An arginine on one helix stands out at this site, meeting the starting nanobody through packing, a salt bridge and a backbone hydrogen bond. It belongs to the target, a tyrosine-type recombinase/integrase from Vibrio, shown here possibly as a single domain. All structures and outcomes come from computer modelling, with no binding measured in an assay.

Target sequence: MITGIEWEFIDSHTLGKVKVIHQDNTRVRYLSKEEEKALLAALTSRDARLRESLAATAHAGRYVDYLEPLIVMAMHTGLRRGELLTLRWEHISLPNRYLTIRSENAKSKKRRTVPLNDTVFHLLEAWRVQNPNADVVFVHRGQPVSVFSYPWRNLLKEAKIEQFRFHDLRHHFASKLVMAGVDLNTVRELLGHADLKMTLRYAHLAPEHKAAAVNLIG

Starting nanobody: QVQLAETGGGLVQPGGARTLSCAASESITSFYNMGWYRQAPGKPRELVAEIYSSGVTLYGDSLKGRFTISRDNAANTVNLQMNNLAPEDTALYYCNAELDTIYEYEEYWGQGTQVTVSS

Here is the predicted structure of the unmutated complex.
Amino acid sequence: MITGIEWEFIDSHTLGKVKVIHQDNTRVRYLSKEEEKALLAALTSRDARLRESLAATAHAGRYVDYLEPLIVMAMHTGLRRGELLTLRWEHISLPNRYLTIRSENAKSKKRRTVPLNDTVFHLLEAWRVQNPNADVVFVHRGQPVSVFSYPWRNLLKEAKIEQFRFHDLRHHFASKLVMAGVDLNTVRELLGHADLKMTLRYAHLAPEHKAAAVNLIG
Amino acid sequence: QVQLAETGGGLVQPGGARTLSCAASESITSFYNMGWYRQAPGKPRELVAEIYSSGVTLYGDSLKGRFTISRDNAANTVNLQMNNLAPEDTALYYCNAELDTIYEYEEYWGQGTQVTVSS
Repeated sequence: MITGIEWEFIDSHTLGKVKVIHQDNTRVRYLSKEEEKALLAALTSRDARLRESLAATAHAGRYVDYLEPLIVMAMHTGLRRGELLTLRWEHISLPNRYLTIRSENAKSKKRRTVPLNDTVFHLLEAWRVQNPNADVVFVHRGQPVSVFSYPWRNLLKEAKIEQFRFHDLRHHFASKLVMAGVDLNTVRELLGHADLKMTLRYAHLAPEHKAAAVNLIG
Repeated sequence: QVQLAETGGGLVQPGGARTLSCAASESITSFYNMGWYRQAPGKPRELVAEIYSSGVTLYGDSLKGRFTISRDNAANTVNLQMNNLAPEDTALYYCNAELDTIYEYEEYWGQGTQVTVSS
């Protein structure tokens, strides 16, 4: 195990061999500003091509299909692929702007609330209108989405983004929050981490604030 | 704690063929996907092939048709058949598995197996 997955010593797992390396606590793949713009531009380009190739018969809605909603939702909520694909409308309160998700820690069986920022709120409003009878949020042709690997990989190729997995959108969400000065425990709660140690992988992205902090009391 | 073990590497003459095999310490059916990546000296790691639990397969650019990924549930292995090998295919080949459930996410890598195409 070599590129991008070298773990540091903060995690609770063991050793530096293959089985130890999967405690990758210090390496976080996230999009640069240029990559983020390229990904969103590739989404726009893809959706435009789909609208042209489909006769303008059935899809006058804001979104041509599930992919843009899915990716944008991942970027702005940090939900894991499985959480996104199993998300149901009954777990979303649009009036109160939050959704409820089961904790990553299966033993706890705790639920967490994830607030919806303006981007996600408006996305879900528009997507619900397009899918008024669906129980599951993310559907394709009336069926829950289960595999989207082809459109995902094609999107990354068009955007010229390398070495990026769908799960890295969750790392991207966490990284942007930490870089913006959000404390690690808040990030822990948003991600559903049972233990702050799981969130420490993002710690190095925090802005320097020692001088500002001490100035608050003097 | 999942372990992945690659076998099948070695020296190959140009135009030759080789099958790489990746054995997992847990059932391969529990992973969202498994795949093969490769890294030549001084180059970034790149996707060679991956196979998803659904049976869907994906290949790196220009490798489709020469390389075939398959799953053997009985042997609990994921195999990469490589045909018509060329010197540019010389690299360290890694097995990868992605565990992605509603409860947890983990990524596992093997130690890699060297494939060297002479000349």

Numbering runs sequentially along each chain, without an antibody scheme. Substitutions are always in the binder, and each variant is compared with the baseline, the best design up to that point.

The first variant is T57L/Y103Q/E106R. In CDR2, T57 makes a backbone hydrogen bond to target Y150. In CDR3, Y103 grazes target R80 and residues 102–106, while E106 has no stable partner. The combination is predicted to be very harmful. Its pose is uncertain, and no single substitution can be blamed.

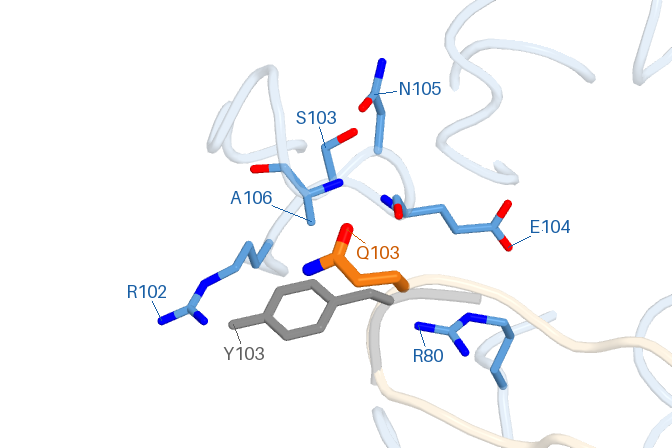
Y103Q overlaid on the baseline pose near target R80 and R102–A106, with the old side chain gray, the new one orange and the target blue. Here and below, any dashes link polar atoms that lie close in one sampled model; the text goes by what most predictions agree on, which may be fewer bonds.

E104I/E107D changes two CDR3 acids: binder E104 brushes target R80, and E107 packs against target R165 in a salt bridge. The variant ranks worse and has no reliable pose. A shorter aspartate may reach R165 less easily, though the isoleucine could also be responsible.

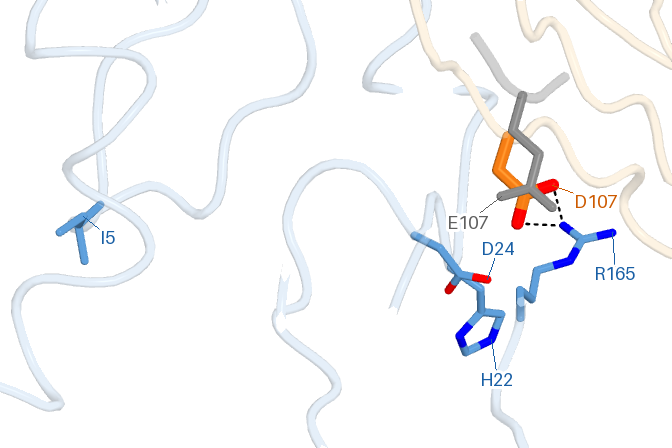
E107D with target I5, H22, D24 and R165.

D100A/Y108R alters the CDR3 aspartate that makes the contacts with the helical arginine, target R81, along with a tyrosine lacking any steady contact. Affinity is expected to fall sharply. The placement is unresolved, but alanine cannot form a salt bridge, which is a plausible cost.

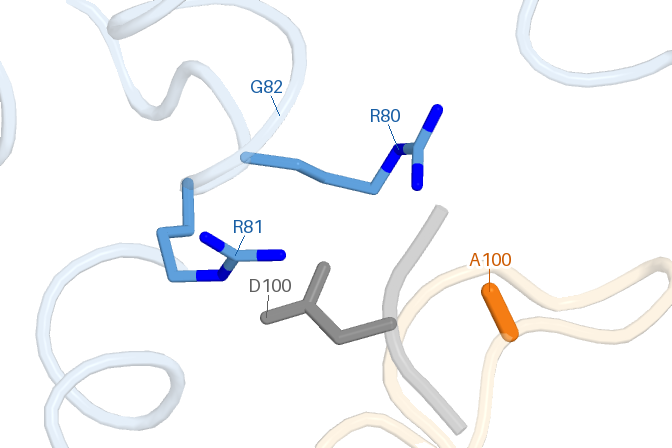
D100A overlaid on the baseline pose, with target R80, R81 and G82.

In V56Y/I102S, the original CDR2 valine lightly touches target Y150, and the CDR3 isoleucine rests on target G82. This pair ranks much worse, with no dependable pose. Added bulk at 56 or lost packing at 102 might explain it.

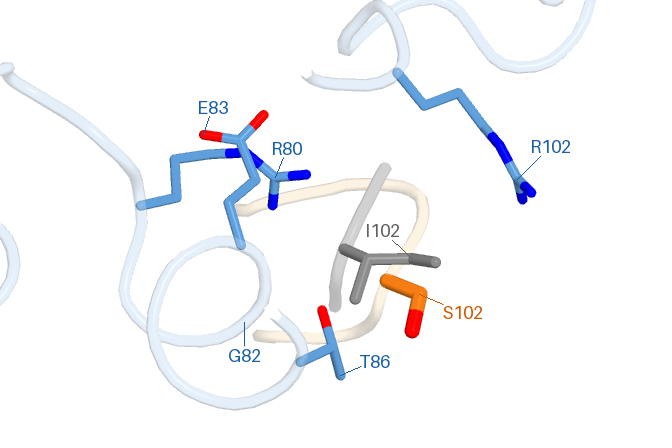
I102S overlaid on the baseline pose near target G82, E83 and T86.

N33S/Y52N/Y103W spans all three CDRs. N33 skims target R165, Y52 lies against target S149, and Y103 has only its glancing contacts. Binding is predicted to weaken greatly. The model cannot place this binder confidently, so the cause remains open.

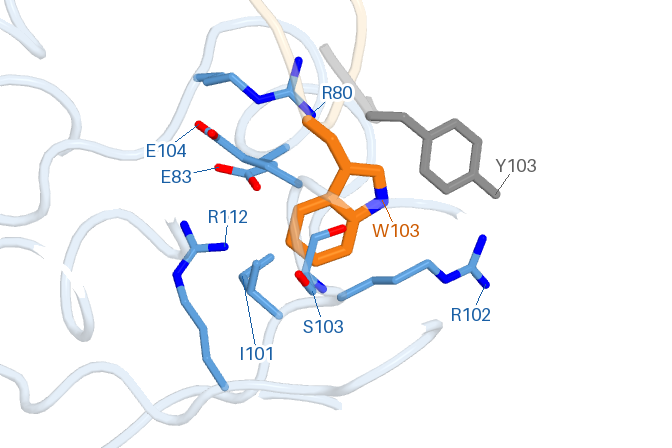
Y103W overlaid on the baseline pose near target R80, R102, S103 and E104.

S54G/Y103R/Y108M replaces a CDR2 serine just within reach of target V147, the loosely engaged Y103 and the unpartnered Y108. It ranks far below the baseline, without a trustworthy pose. An arginine at 103 could be repelled by target R80 and R102, although it is not tested alone.

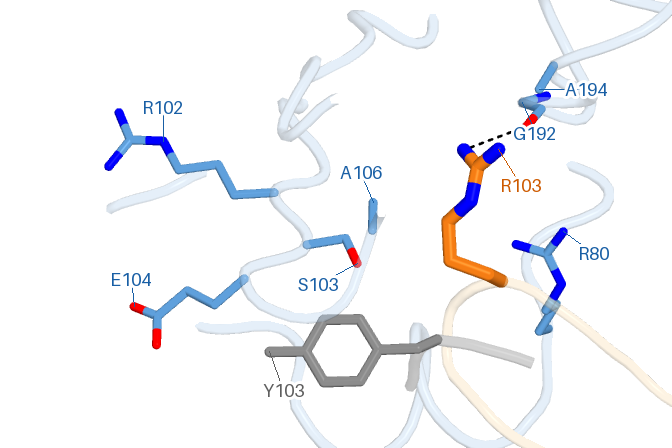
Y103R with target R80, R102, S103 and E104.

Y52Q on its own exchanges the ring that packs on target S149 for a flexible amide. The substitution is predicted to be strongly harmful, and the pose becomes uncertain. The broad aromatic face probably supplies packing that an amide cannot, which would also fit the earlier variant containing Y52N.

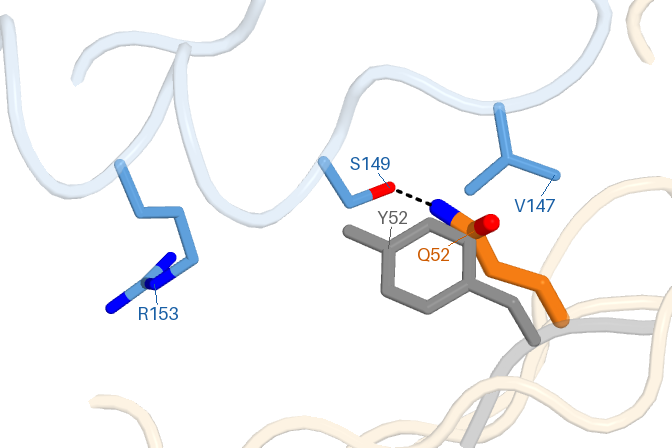
Y52Q with target V147, S149 and R153.

Next comes S54D/L58S/I102K. S54 is marginal to target V147, L58 in CDR2 packs on target S149 and Y150, and I102 sits on target G82. The trio is expected to enhance affinity greatly and becomes the baseline. In a shifted pose, D54 packs on V147, S58 packs against and hydrogen-bonds to target R153, and K102 lies on target T86.

Binder Y52 also gains packing on R153, and V56 on S149. In the framework, the backbone hydrogen bond to target Q163 passes from R45 to L47, while Y37 loses its hydrogen bond to R153 and D61 its salt bridge to target K157. A small polar residue at 58 may let CDR2 settle around R153, but the three substitutions share the credit.

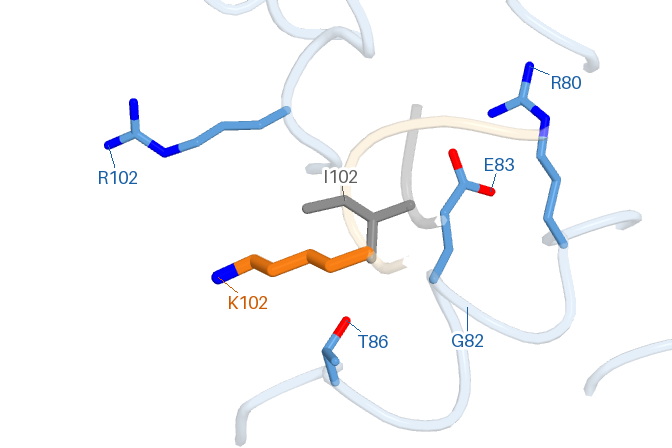
I102K with target R80, G82, E83, T86 and R102.

D100N/E104S neutralizes two binder acids. D100 retains packing and a backbone hydrogen bond with target R81, whereas E104 now has no lasting contact. A large loss of affinity is predicted, with no clear pose. Even a similarly shaped amide at 100 does not preserve the result, suggesting that negative charge matters here, though E104S may contribute.

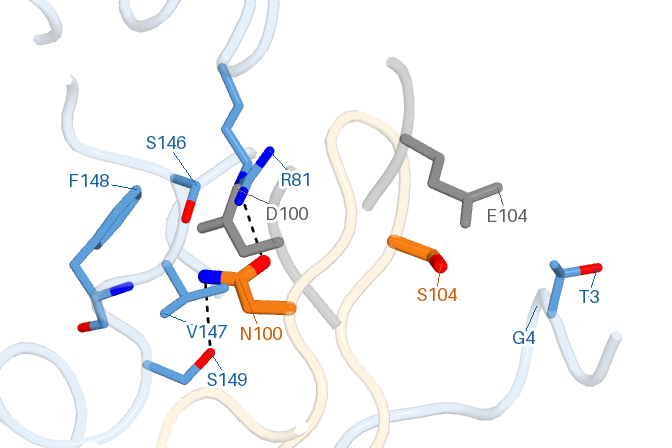
D100N/E104S with target residues including R81, V147, F148 and S149.

Y103E/Y105F changes a tyrosine grazing target S103 and E104 and another that packs on target H167. The variant ranks worse. The pose moves, with F105 still on H167. Binder E103 packs on target S103 and E104 and hydrogen-bonds to the S103 side chain, the backbone of target E104 and N105, and, through a backbone bond, target R80. These additional contacts do not explain the decline. Desolvating a carboxylate or losing the hydroxyl at 105 might.

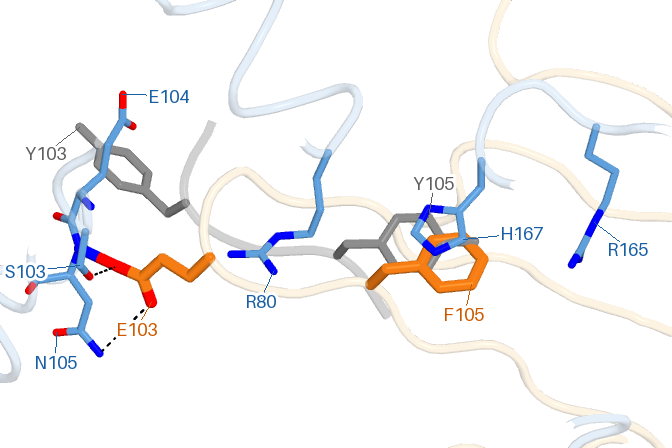
Y103E/Y105F with target R80, S103, E104, N105, R165 and H167.

Y105L puts a branched aliphatic side chain in place of the ring on target H167. It is predicted to weaken binding substantially and yields no well-defined pose. Hydrophobicity alone appears insufficient, perhaps because histidine pairs better with a flat ring.

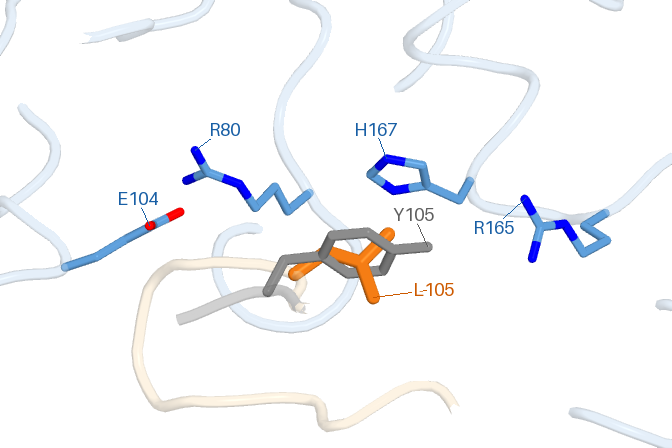
Y105L overlaid on the baseline pose, with target R80, E104, R165 and H167.

Y105A trims that same H167-facing tyrosine to a methyl group. This too ranks far worse. A105 holds no contact, and the binder shifts so that its E106 packs on target H167 and R80, forming a salt bridge with the latter. D100 loses its backbone hydrogen bond to target R81, and K102 leaves target T86. The tyrosine therefore seems to help position the whole loop.

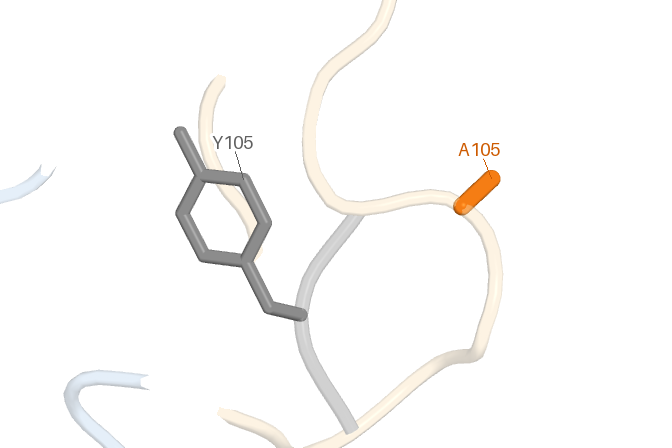
Y105A with the old binder overlaid on the new pose, and no target residue near enough to draw.

D54E adds a methylene to the acid packing on target V147. The substitution is predicted to be helpful and is carried forward. E54 keeps that packing and hydrogen-bonds to both the side chain and backbone of target S149, probably thanks to its longer reach. As the pose adjusts, binder D100 gains a salt bridge with target R80.

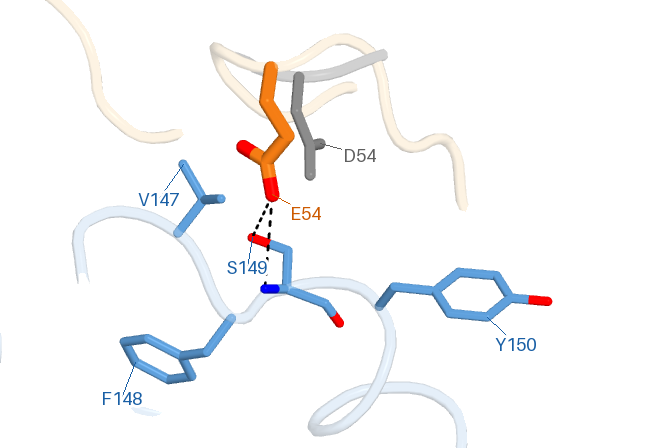
D54E with target V147, F148, S149 and Y150.

N96D places a charge on a CDR3 residue that only brushes target R165. It is expected to reduce affinity. D96 does form a salt bridge with R165, but the bridge from D100 to target R80 disappears. With binder E98 and E107 already serving R165, another acid may crowd like charges and disturb the loop.

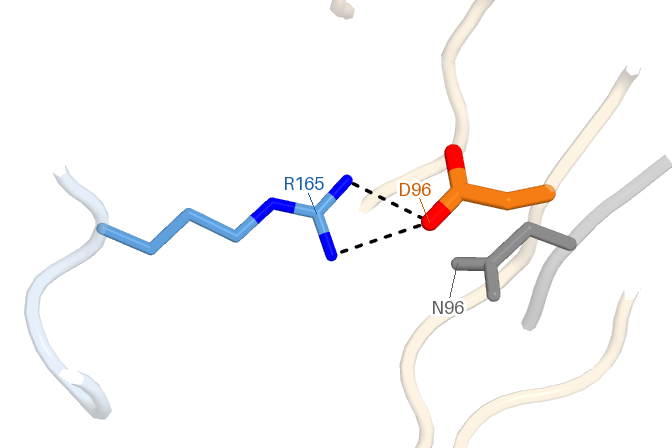
N96D with target R165.

E104W replaces the binder glutamate that now has a backbone hydrogen bond to target R80. The prediction is a steep drop in affinity, with the pose in doubt. A backbone bond need not depend on the side chain, so the indole's bulk or the lost charge is a likelier cause.

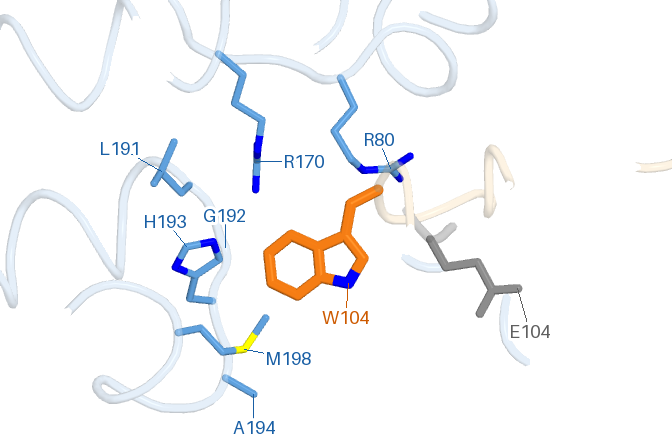
E104W overlaid on the baseline pose near target R80, R170 and H193.

Y103L swaps out the ring now packed against target E104. The variant ranks below the baseline. L103 packs on target R102 in a shifted pose, and binder D100 gains a salt bridge to target R81. Leucine may cover this loop less well than tyrosine, but the contacts give no clear explanation.

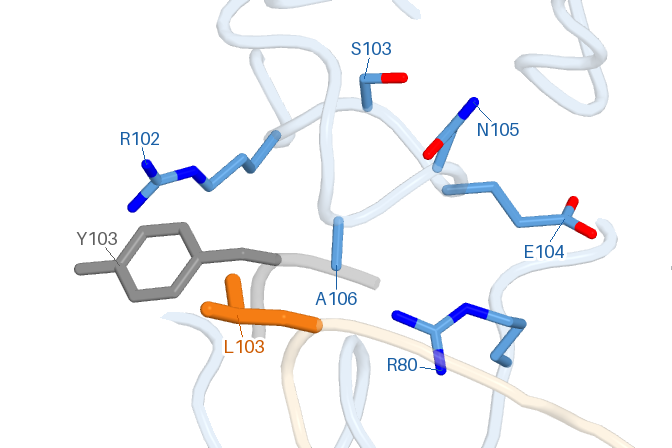
Y103L with target R80 and R102–A106.

N96A/E106R changes the asparagine at the edge of target R165 and a glutamate with no stable partner. The pair is predicted to strengthen binding and is kept. Neither new residue makes a steady target contact, yet binder Y105 gains a hydrogen bond to R165. The effect is probably indirect, through loop shape or charge balance, and cannot be assigned to either substitution. E106R also appeared in the first variant, so its presence does not decide an outcome by itself.

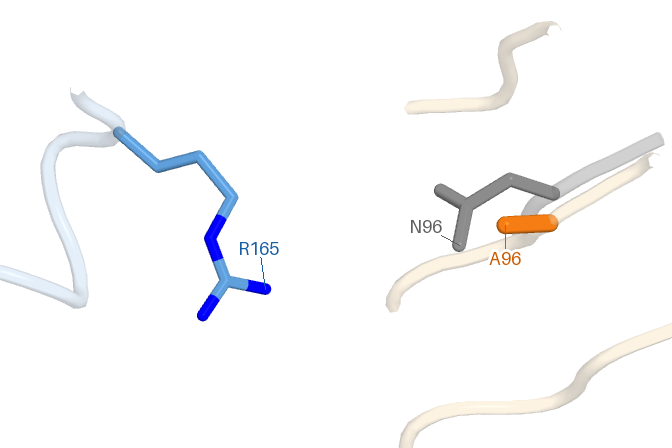
N96A with target R165.

This variant is the best overall. It carries S54E/L58S/N96A/I102K/E106R, ranks far better than the start and has a confidently predicted interface.

Final nanobody: QVQLAETGGGLVQPGGARTLSCAASESITSFYNMGWYRQAPGKPRELVAEIYSEGVTSYGDSLKGRFTISRDNAANTVNLQMNNLAPEDTALYYCAAELDTKYEYREYWGQGTQVTVSS

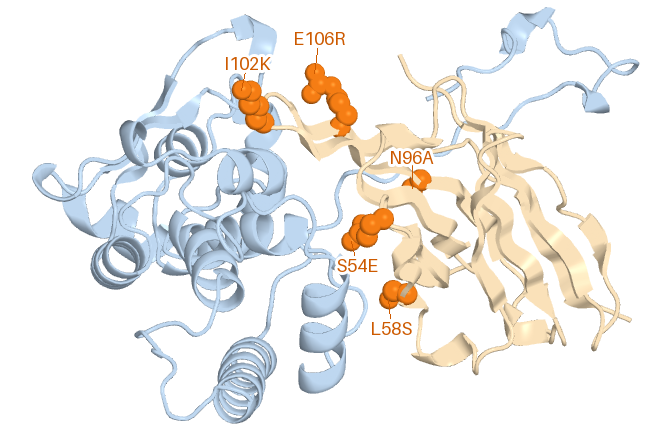
The final complex, with the target pale blue, the binder pale orange and side chains that differ from the start as orange spheres.

Against this arginine-rich site, the predictions favor well-placed acids supported by aromatic packing. In CDR3, that means D100 at target R80 and R81, E98 and E107 at target R165, and Y105 lying on target H167 and R80 while hydrogen-bonding to R165. Tyrosine is preferred at binder 103 and glutamate at 104, and backbone hydrogen bonds from this loop further engage R80.

In CDR2, the favored arrangement has E50 paired with target R153, Y52 packed on target S149 and R153, and a glutamate at 54 long enough to hydrogen-bond to S149. Small, polar S58 at R153 and long K102 on target T86 are supported only as part of a combination, as are A96 and R106.

The predictions argue against removing the rings at binder 52 or 105, neutralizing D100 (tested only with other substitutions), putting tryptophan at 104 or adding an acid at 96. An extra salt bridge or hydrogen bond does not by itself make a design rank better here.